# Editing a minibinder against a probable inosine/xanthosine triphosphatase

The target was a probable bacterial inosine/xanthosine triphosphatase.

Target sequence: MKKVIIASKNPVKIKAAKQGLEQMFPDQEFECVGVSVPSNVSDQPMSDEETFLGAKNRADNASGSDKDADFHIGIEGGIAQINNEMQAFAWVVIKSGEQYGKSRTGTFFLPKQVVDLIREGKELGEADDLVFNRDNSKQKSGAVGILTGDLISRTSYYTEAVILALIPFKNETLY

Starting binder: FEIESIEELVALGLEVGAELMEDGSAPYILAKPVYKGLKEYAAEGNEEVAAIYKEYGDYFEAFLENPQI

Computed backbone of the complex, before any changes:
């Protein structure tokens, strides 16, 4: 039984971490526990560098709170302006001992209406609600789920990045 | 969105808090003012709200600290 600390209490992030670990190490069992730790960046990271730092800080802070765990996983979503568009993505940073693995999700671009609202000073969550029709109270997929028609959920979106971030730990002699 | 009473705050805090704990998602425009109300009234000493804040506050925080990707 391996102990895994996820640096968030969000069940989507915890589930994605567990699914990624189980797929990457199918012969191992994992106890995944979410903890609340600071990212030490903005609640809405607005650059690639800030988003990565948030994910790394979460992993490091989780490691500081429980040094006996086998893995500490930070997942941080963010957006970044690229010319007149905004990309959305998340960073995953996994710490085990003194070694790190890291990855970024696939990137998608936000609709113009969402971008316009963010430029007017609204937070992404408010912009998403306004553009994606907030009277649909049953919508729980986040932007990536809504925009792909649930072909990619937030859970599956993060799971792939967790798998990629685990590469050094499955290939220890190469990293 | 505006919360008009402590009774409404308690009801929404329980409903939205449970949803965030189970699914990690809720309408942002609803979750944000509910969390603000829970935090404010817990700090002012309302015991019922403080219990809800203690049970679900971390889930609200985890949801609100992240872009709605």

Every structure and binding outcome described here was computed rather than measured.

## 1. Q68P

Q68P ranked higher than the starting design and became the current lead. In the binder's C-terminal loop, Gln68 had rested against target Gly125, whereas Pro68 lay against target Arg154. Binder Gly24 and Ser25 gained hydrogen bonds to target Asn10 and Arg154, respectively, while binder Pro67 lost some packing. Proline restricts the backbone and may have held the tail in a useful shape.

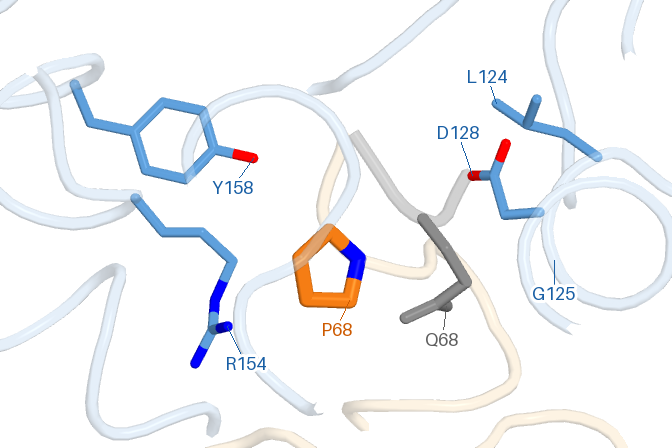
Q68P, with the old side chain in gray, the new one in orange and target residues, including Gly125 and Arg154, in blue. Throughout, dashed lines are the polar contacts of just the one model drawn; the text goes by what most predictions agree on, which may be fewer bonds.

## 2. E65D

E65D gave a better predicted binder and was carried forward. Like the glutamate before it, Asp65 in the binder's third helix formed a salt bridge with target Arg58. It also sat near the like-charged target Asp43, so the contacts offered no obvious reason for the gain. A shorter side chain may simply have fitted better.

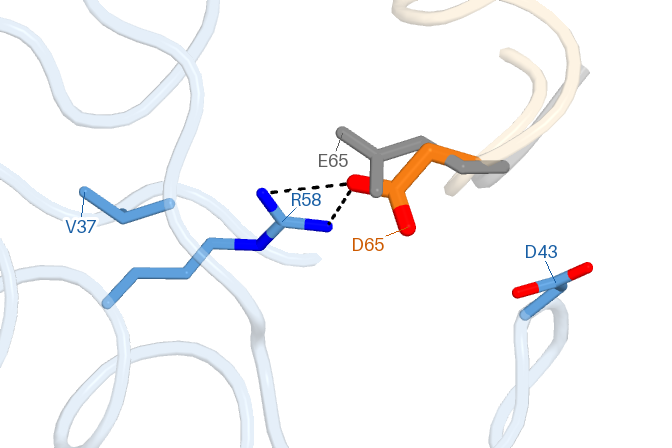
E65D beside target Val37, Asp43 and Arg58.

## 3. V10K

With V10K, predicted binding was far weaker, and the edit was dropped. Neither residue at this first-helix position touched the target consistently, yet the binder shifted. New contacts formed, but binder Asp58 and Ala62 lost their packing on target Lys9 and Asn10. Replacing a hydrophobic side chain with a charged one may have disturbed the binder's own fold.

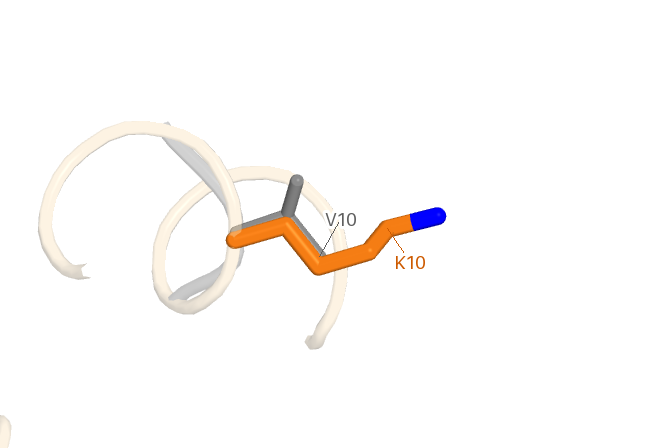
V10K, with the old binder laid onto the new pose and no target residue close enough to draw.

## 4. E19Y/A26E/Y28L/D58Y

E19Y/A26E/Y28L/D58Y ranked far below the current lead and was set aside. Leu28, in the binder's second helix, stayed against target Gly125 and Glu126 but could not make tyrosine's hydrogen bond to target Glu123. Binder Tyr58 still touched target Lys9, though without a salt bridge. Positions 19 and 26 had little contact before or after. The lost polar interactions may have mattered, but no single edit could be blamed.

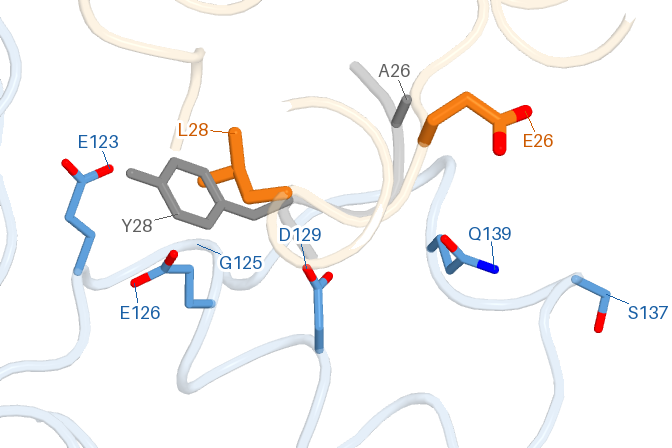
Y28L and A26E near target Glu123, Gly125, Glu126 and Gln139.

## 5. D65N

D65N left predicted binding about the same, so the current lead kept Asp65. The neutral amide gave up the salt bridge and instead hydrogen-bonded to both target Arg58 and Asp43. Losing an attraction and a repulsion together may have evened out, suggesting that this position did not need a charge.

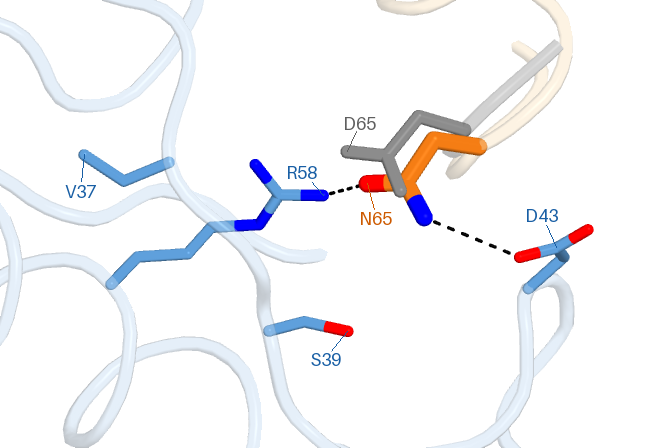
D65N with target Asp43 and Arg58.

## 6. G24H

G24H was predicted to bind much worse and was discarded. In the loop after the binder's first helix, Gly24 had made a backbone hydrogen bond to target Asn10. His24 leaned on target Pro11 instead, and despite new hydrogen bonds elsewhere, binder Asp58 lost its hold on target Lys9. The loop probably needed glycine's small size or backbone freedom.

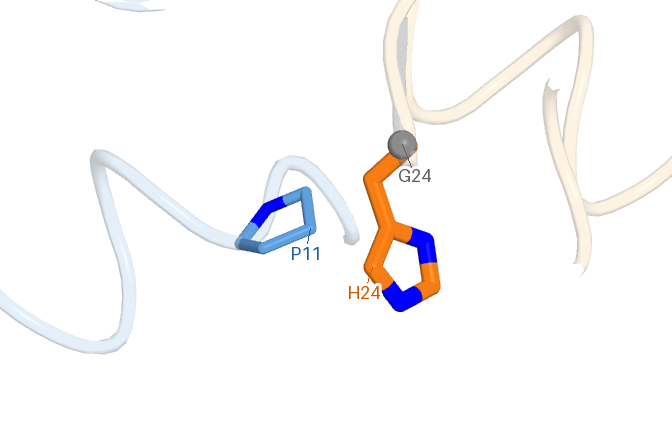
G24H beside target Pro11, with the old binder laid onto the new pose.

## 7. M21A/D23N/P33A/E44A

M21A/D23N/P33A/E44A was expected to be a stronger binder and became the current lead. At the end of the binder's first helix, Asn23 kept the backbone hydrogen bond to target Arg154 but lost aspartate's packing on target Lys140. Position 21 only grazed target Pro11, and positions 33 and 44 stayed out of steady contact. Binder Ile69 gained packing on target Gly78 and Ala88. Alanine favors helices and may have steadied the second one, though the edits were not tested separately.

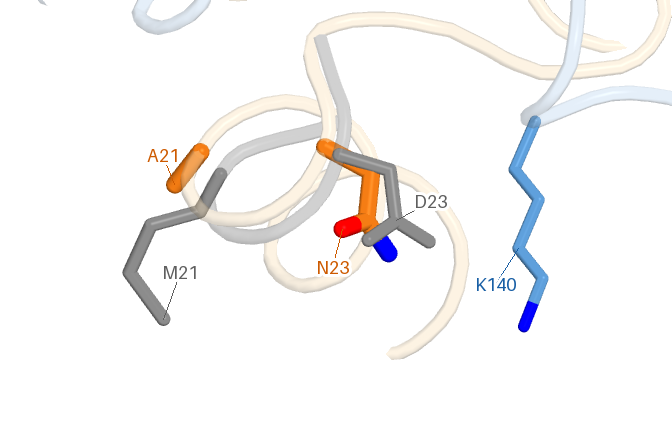
D23N and M21A, with target Lys140.

## 8. P27K/D58S/N66D/I69M

P27K/D58S/N66D/I69M was a far poorer predicted binder and was rejected. It could not be placed reliably on the target, so only the old contacts offered clues. Binder Pro27 had touched target Gln139, Asp58 had paired with target Lys9, and Ile69 had nestled among target Gly77, Gly78, Ala88, Phe108 and Leu124. Binder Asn66 had hydrogen-bonded to target Lys13 and Glu76 and the backbones of Asp43 and Gly77. Aspartate lacks asparagine's donor group and could repel Glu76, making it a plausible but unproven culprit.

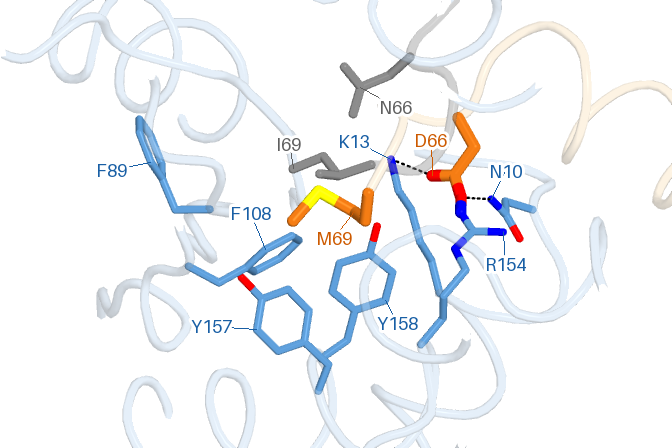
I69M and N66D, with target residues including Lys13, Phe89 and Phe108.

## 9. I69Y

I69Y ranked about level with the current lead, which retained isoleucine. At the binder's C-terminus, tyrosine kept most of the old packing, reached target Phe89 and Tyr157, and hydrogen-bonded to the backbones of target Gly78 and Phe89. Meanwhile, binder Asn23 lost its bond to target Arg154. The pocket accommodated a ring here, but the extra contacts brought no predicted benefit.

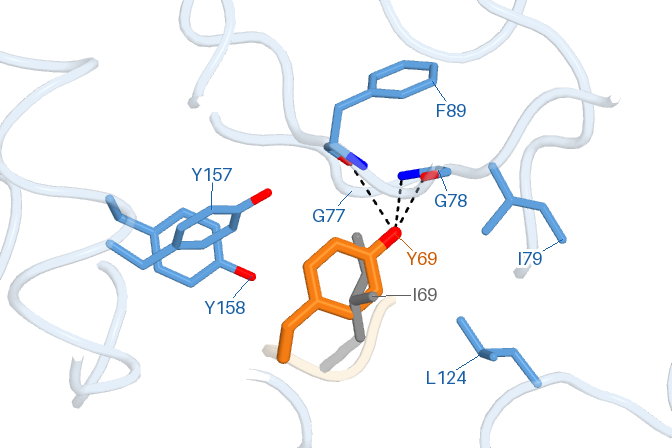
I69Y among target Gly77, Gly78, Phe89, Leu124 and Tyr157.

## 10. P27K/Y28H/E61Y/D65S

Predicted binding was stronger with P27K/Y28H/E61Y/D65S, which became the current lead. Binder His28 preserved the hydrogen bond to target Glu123, while loop residue Lys27 only brushed the target near Asp129 and Gln139. In the third helix, Tyr61 packed against target Ser36, which glutamate had scarcely reached. Ser65 hydrogen-bonded to target Arg58 without placing a negative charge beside target Asp43.

Binder Tyr59 also gained packing on target Lys9, although Asp58 lost its salt bridge there. Added packing and reduced repulsion may have helped, but the credit belonged to the set.

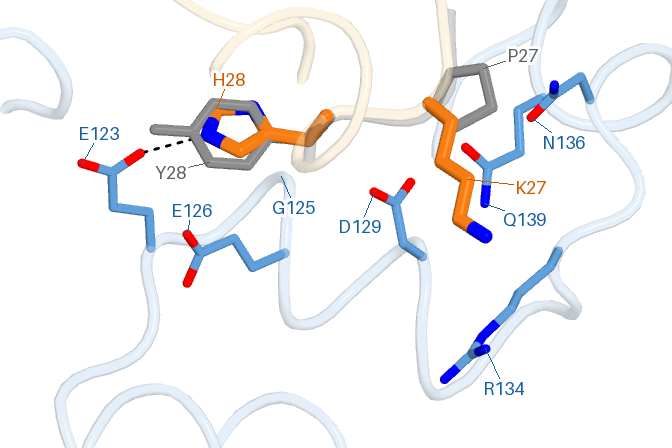
Y28H and P27K near target Glu123, Glu126, Asp129 and Gln139.

## 11. G24Q

G24Q ranked much lower and was not kept. Binder Gly24 had only lightly touched target Asn10, Pro11 and Arg154, yet with glutamine no dependable pose emerged. As with histidine, a side chain may have crowded the loop or strained its backbone.

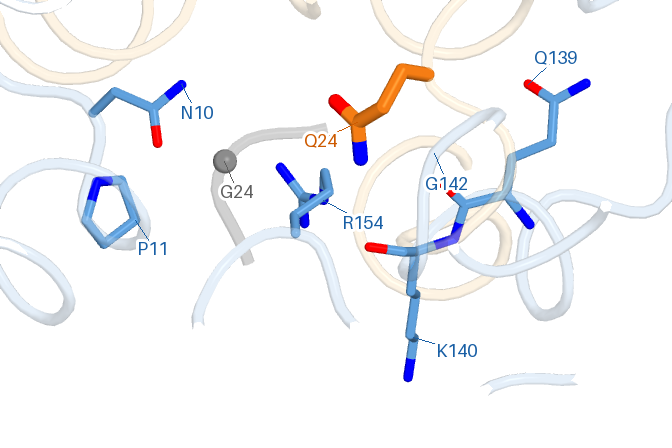
G24Q laid onto the earlier design's pose, near target Asn10, Pro11 and Arg154.

## 12. H28Y

H28Y was expected to be a much weaker binder, so histidine stayed. Binder His28 had bonded to target Glu123 and rested on Gly125 and Glu126, while the variant's placement was uncertain. Tyrosine had made similar contacts in earlier leads, so these did not explain the drop. Its suitability may have depended on the other edits from step 10.

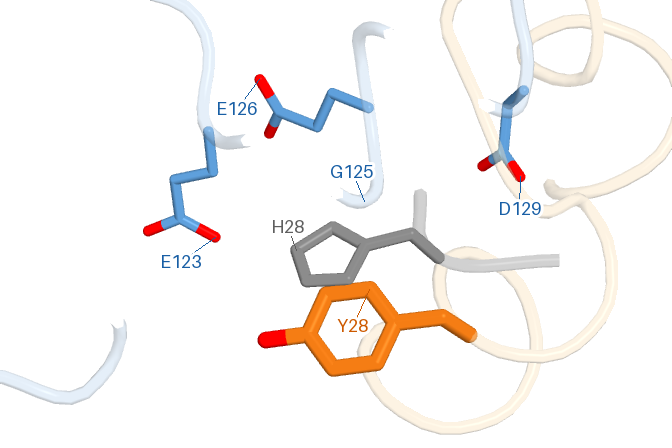
H28Y laid onto the earlier design's pose, beside target Glu123, Gly125, Glu126 and Asp129.

## 13. I69Y

On this lead, I69Y was predicted to bind far worse and was dropped. Binder Ile69 had packed against target Gly77, Gly78, Ala88, Phe89 and Leu124, with a backbone hydrogen bond to Ala143. Tyrosine left the model without a convincing arrangement. Since the same edit had been neutral in step 9, tolerance for the ring apparently depended on the rest of the binder.

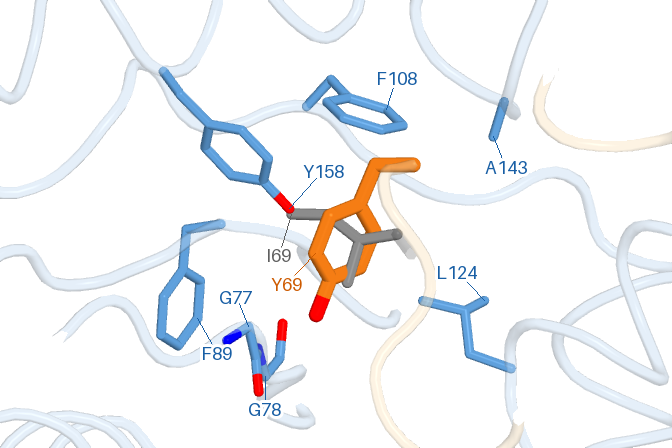
I69Y with target Gly77, Gly78, Phe89, Leu124 and Ala143.

## 14. L20E/S25V/D58P/I69V

L20E/S25V/D58P/I69V produced a much poorer predicted binder and was abandoned. No trustworthy pose was found, leaving several possible causes. In the binder, Val25 lacked a hydroxyl to bond to the backbone of target Gln139, and Pro58 could have distorted the helix facing target Lys9. Val69 offered less bulk for the pocket, and Glu20 put a charge where leucine had skimmed target Pro11.

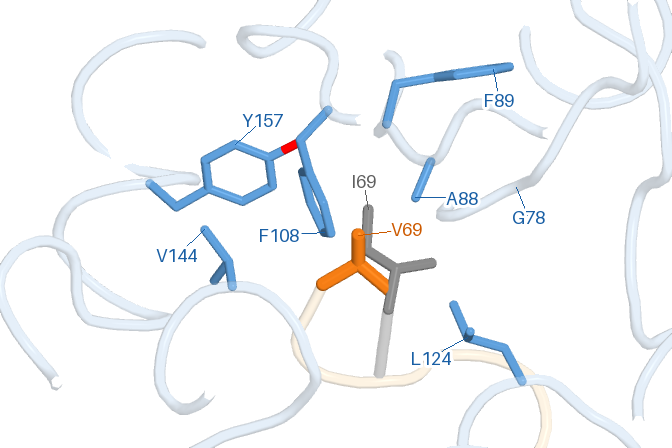
I69V near target Gly78, Ala88, Phe89 and Leu124.

## 15. E19M/I29V/A62I/S65D

Predicted binding was far weaker with E19M/I29V/A62I/S65D, and the current lead stood. The binder's position was again unresolved. Its Ala62 had fitted against target Lys9 and Asn10, where isoleucine may have been too bulky. Val29 shortened a side chain that had touched target Glu126, while Glu19 had made only a glancing contact with target Lys140. Asp65 restored a charge near target Asp43, but earlier leads had tolerated that.

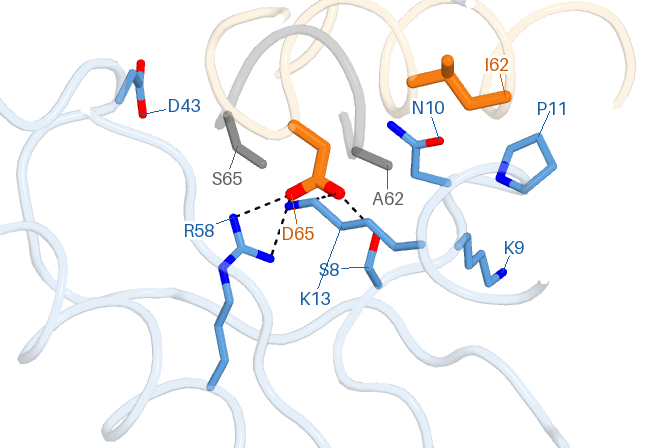
S65D and A62I near target Lys9, Asn10, Asp43 and Arg58.

## What this target wants from a binder

The best design came from step 10. It ranked far above the start, had a confidently predicted interface, and carried M21A/D23N/P27K/Y28H/P33A/E44A/E61Y/E65S/Q68P.

Final binder: FEIESIEELVALGLEVGAELAENGSAKHILAKAVYKGLKEYAAAGNEEVAAIYKEYGDYFYAFLSNPPI

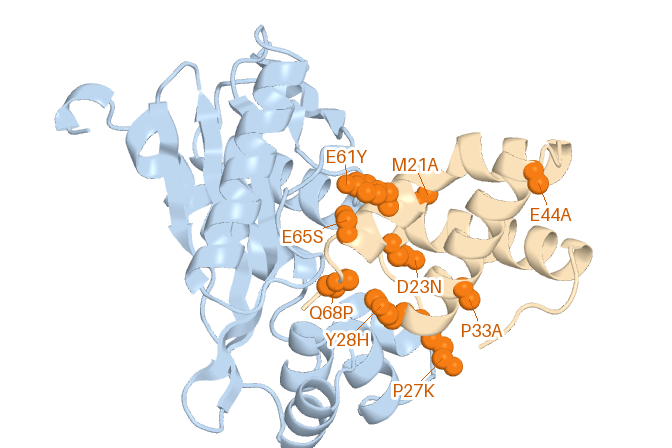
The final complex, with the target in pale blue, the binder in pale orange and side chains that differ from the start as orange spheres.

At the binder's C-terminus, the predictions favored Pro68 against target Arg154, hydrophobic Ile69 in the pocket around target Gly77, Ala88 and Leu124, and the Asn66 amide bonding to target Lys13 and Glu76. Along the third helix, they favored a short polar residue at 65 facing target Arg58. The best design also placed Tyr61 on target Ser36, and Asp58, Tyr59 and a small Ala62 against target Lys9, though these were not tested individually.

On the other side of the interface, the predictions favored glycine at binder position 24 and a hydrogen-bonding ring at 28, specifically histidine in the final design. His28 and Lys32 both engaged target Glu123, while Asn23 and Ser25 bonded to target Arg154 and Gln139.

The models argued against large side chains at binder position 24, lysine in place of Val10, and tyrosine at 28 or 69 in the final design, even though both tyrosines had been acceptable earlier.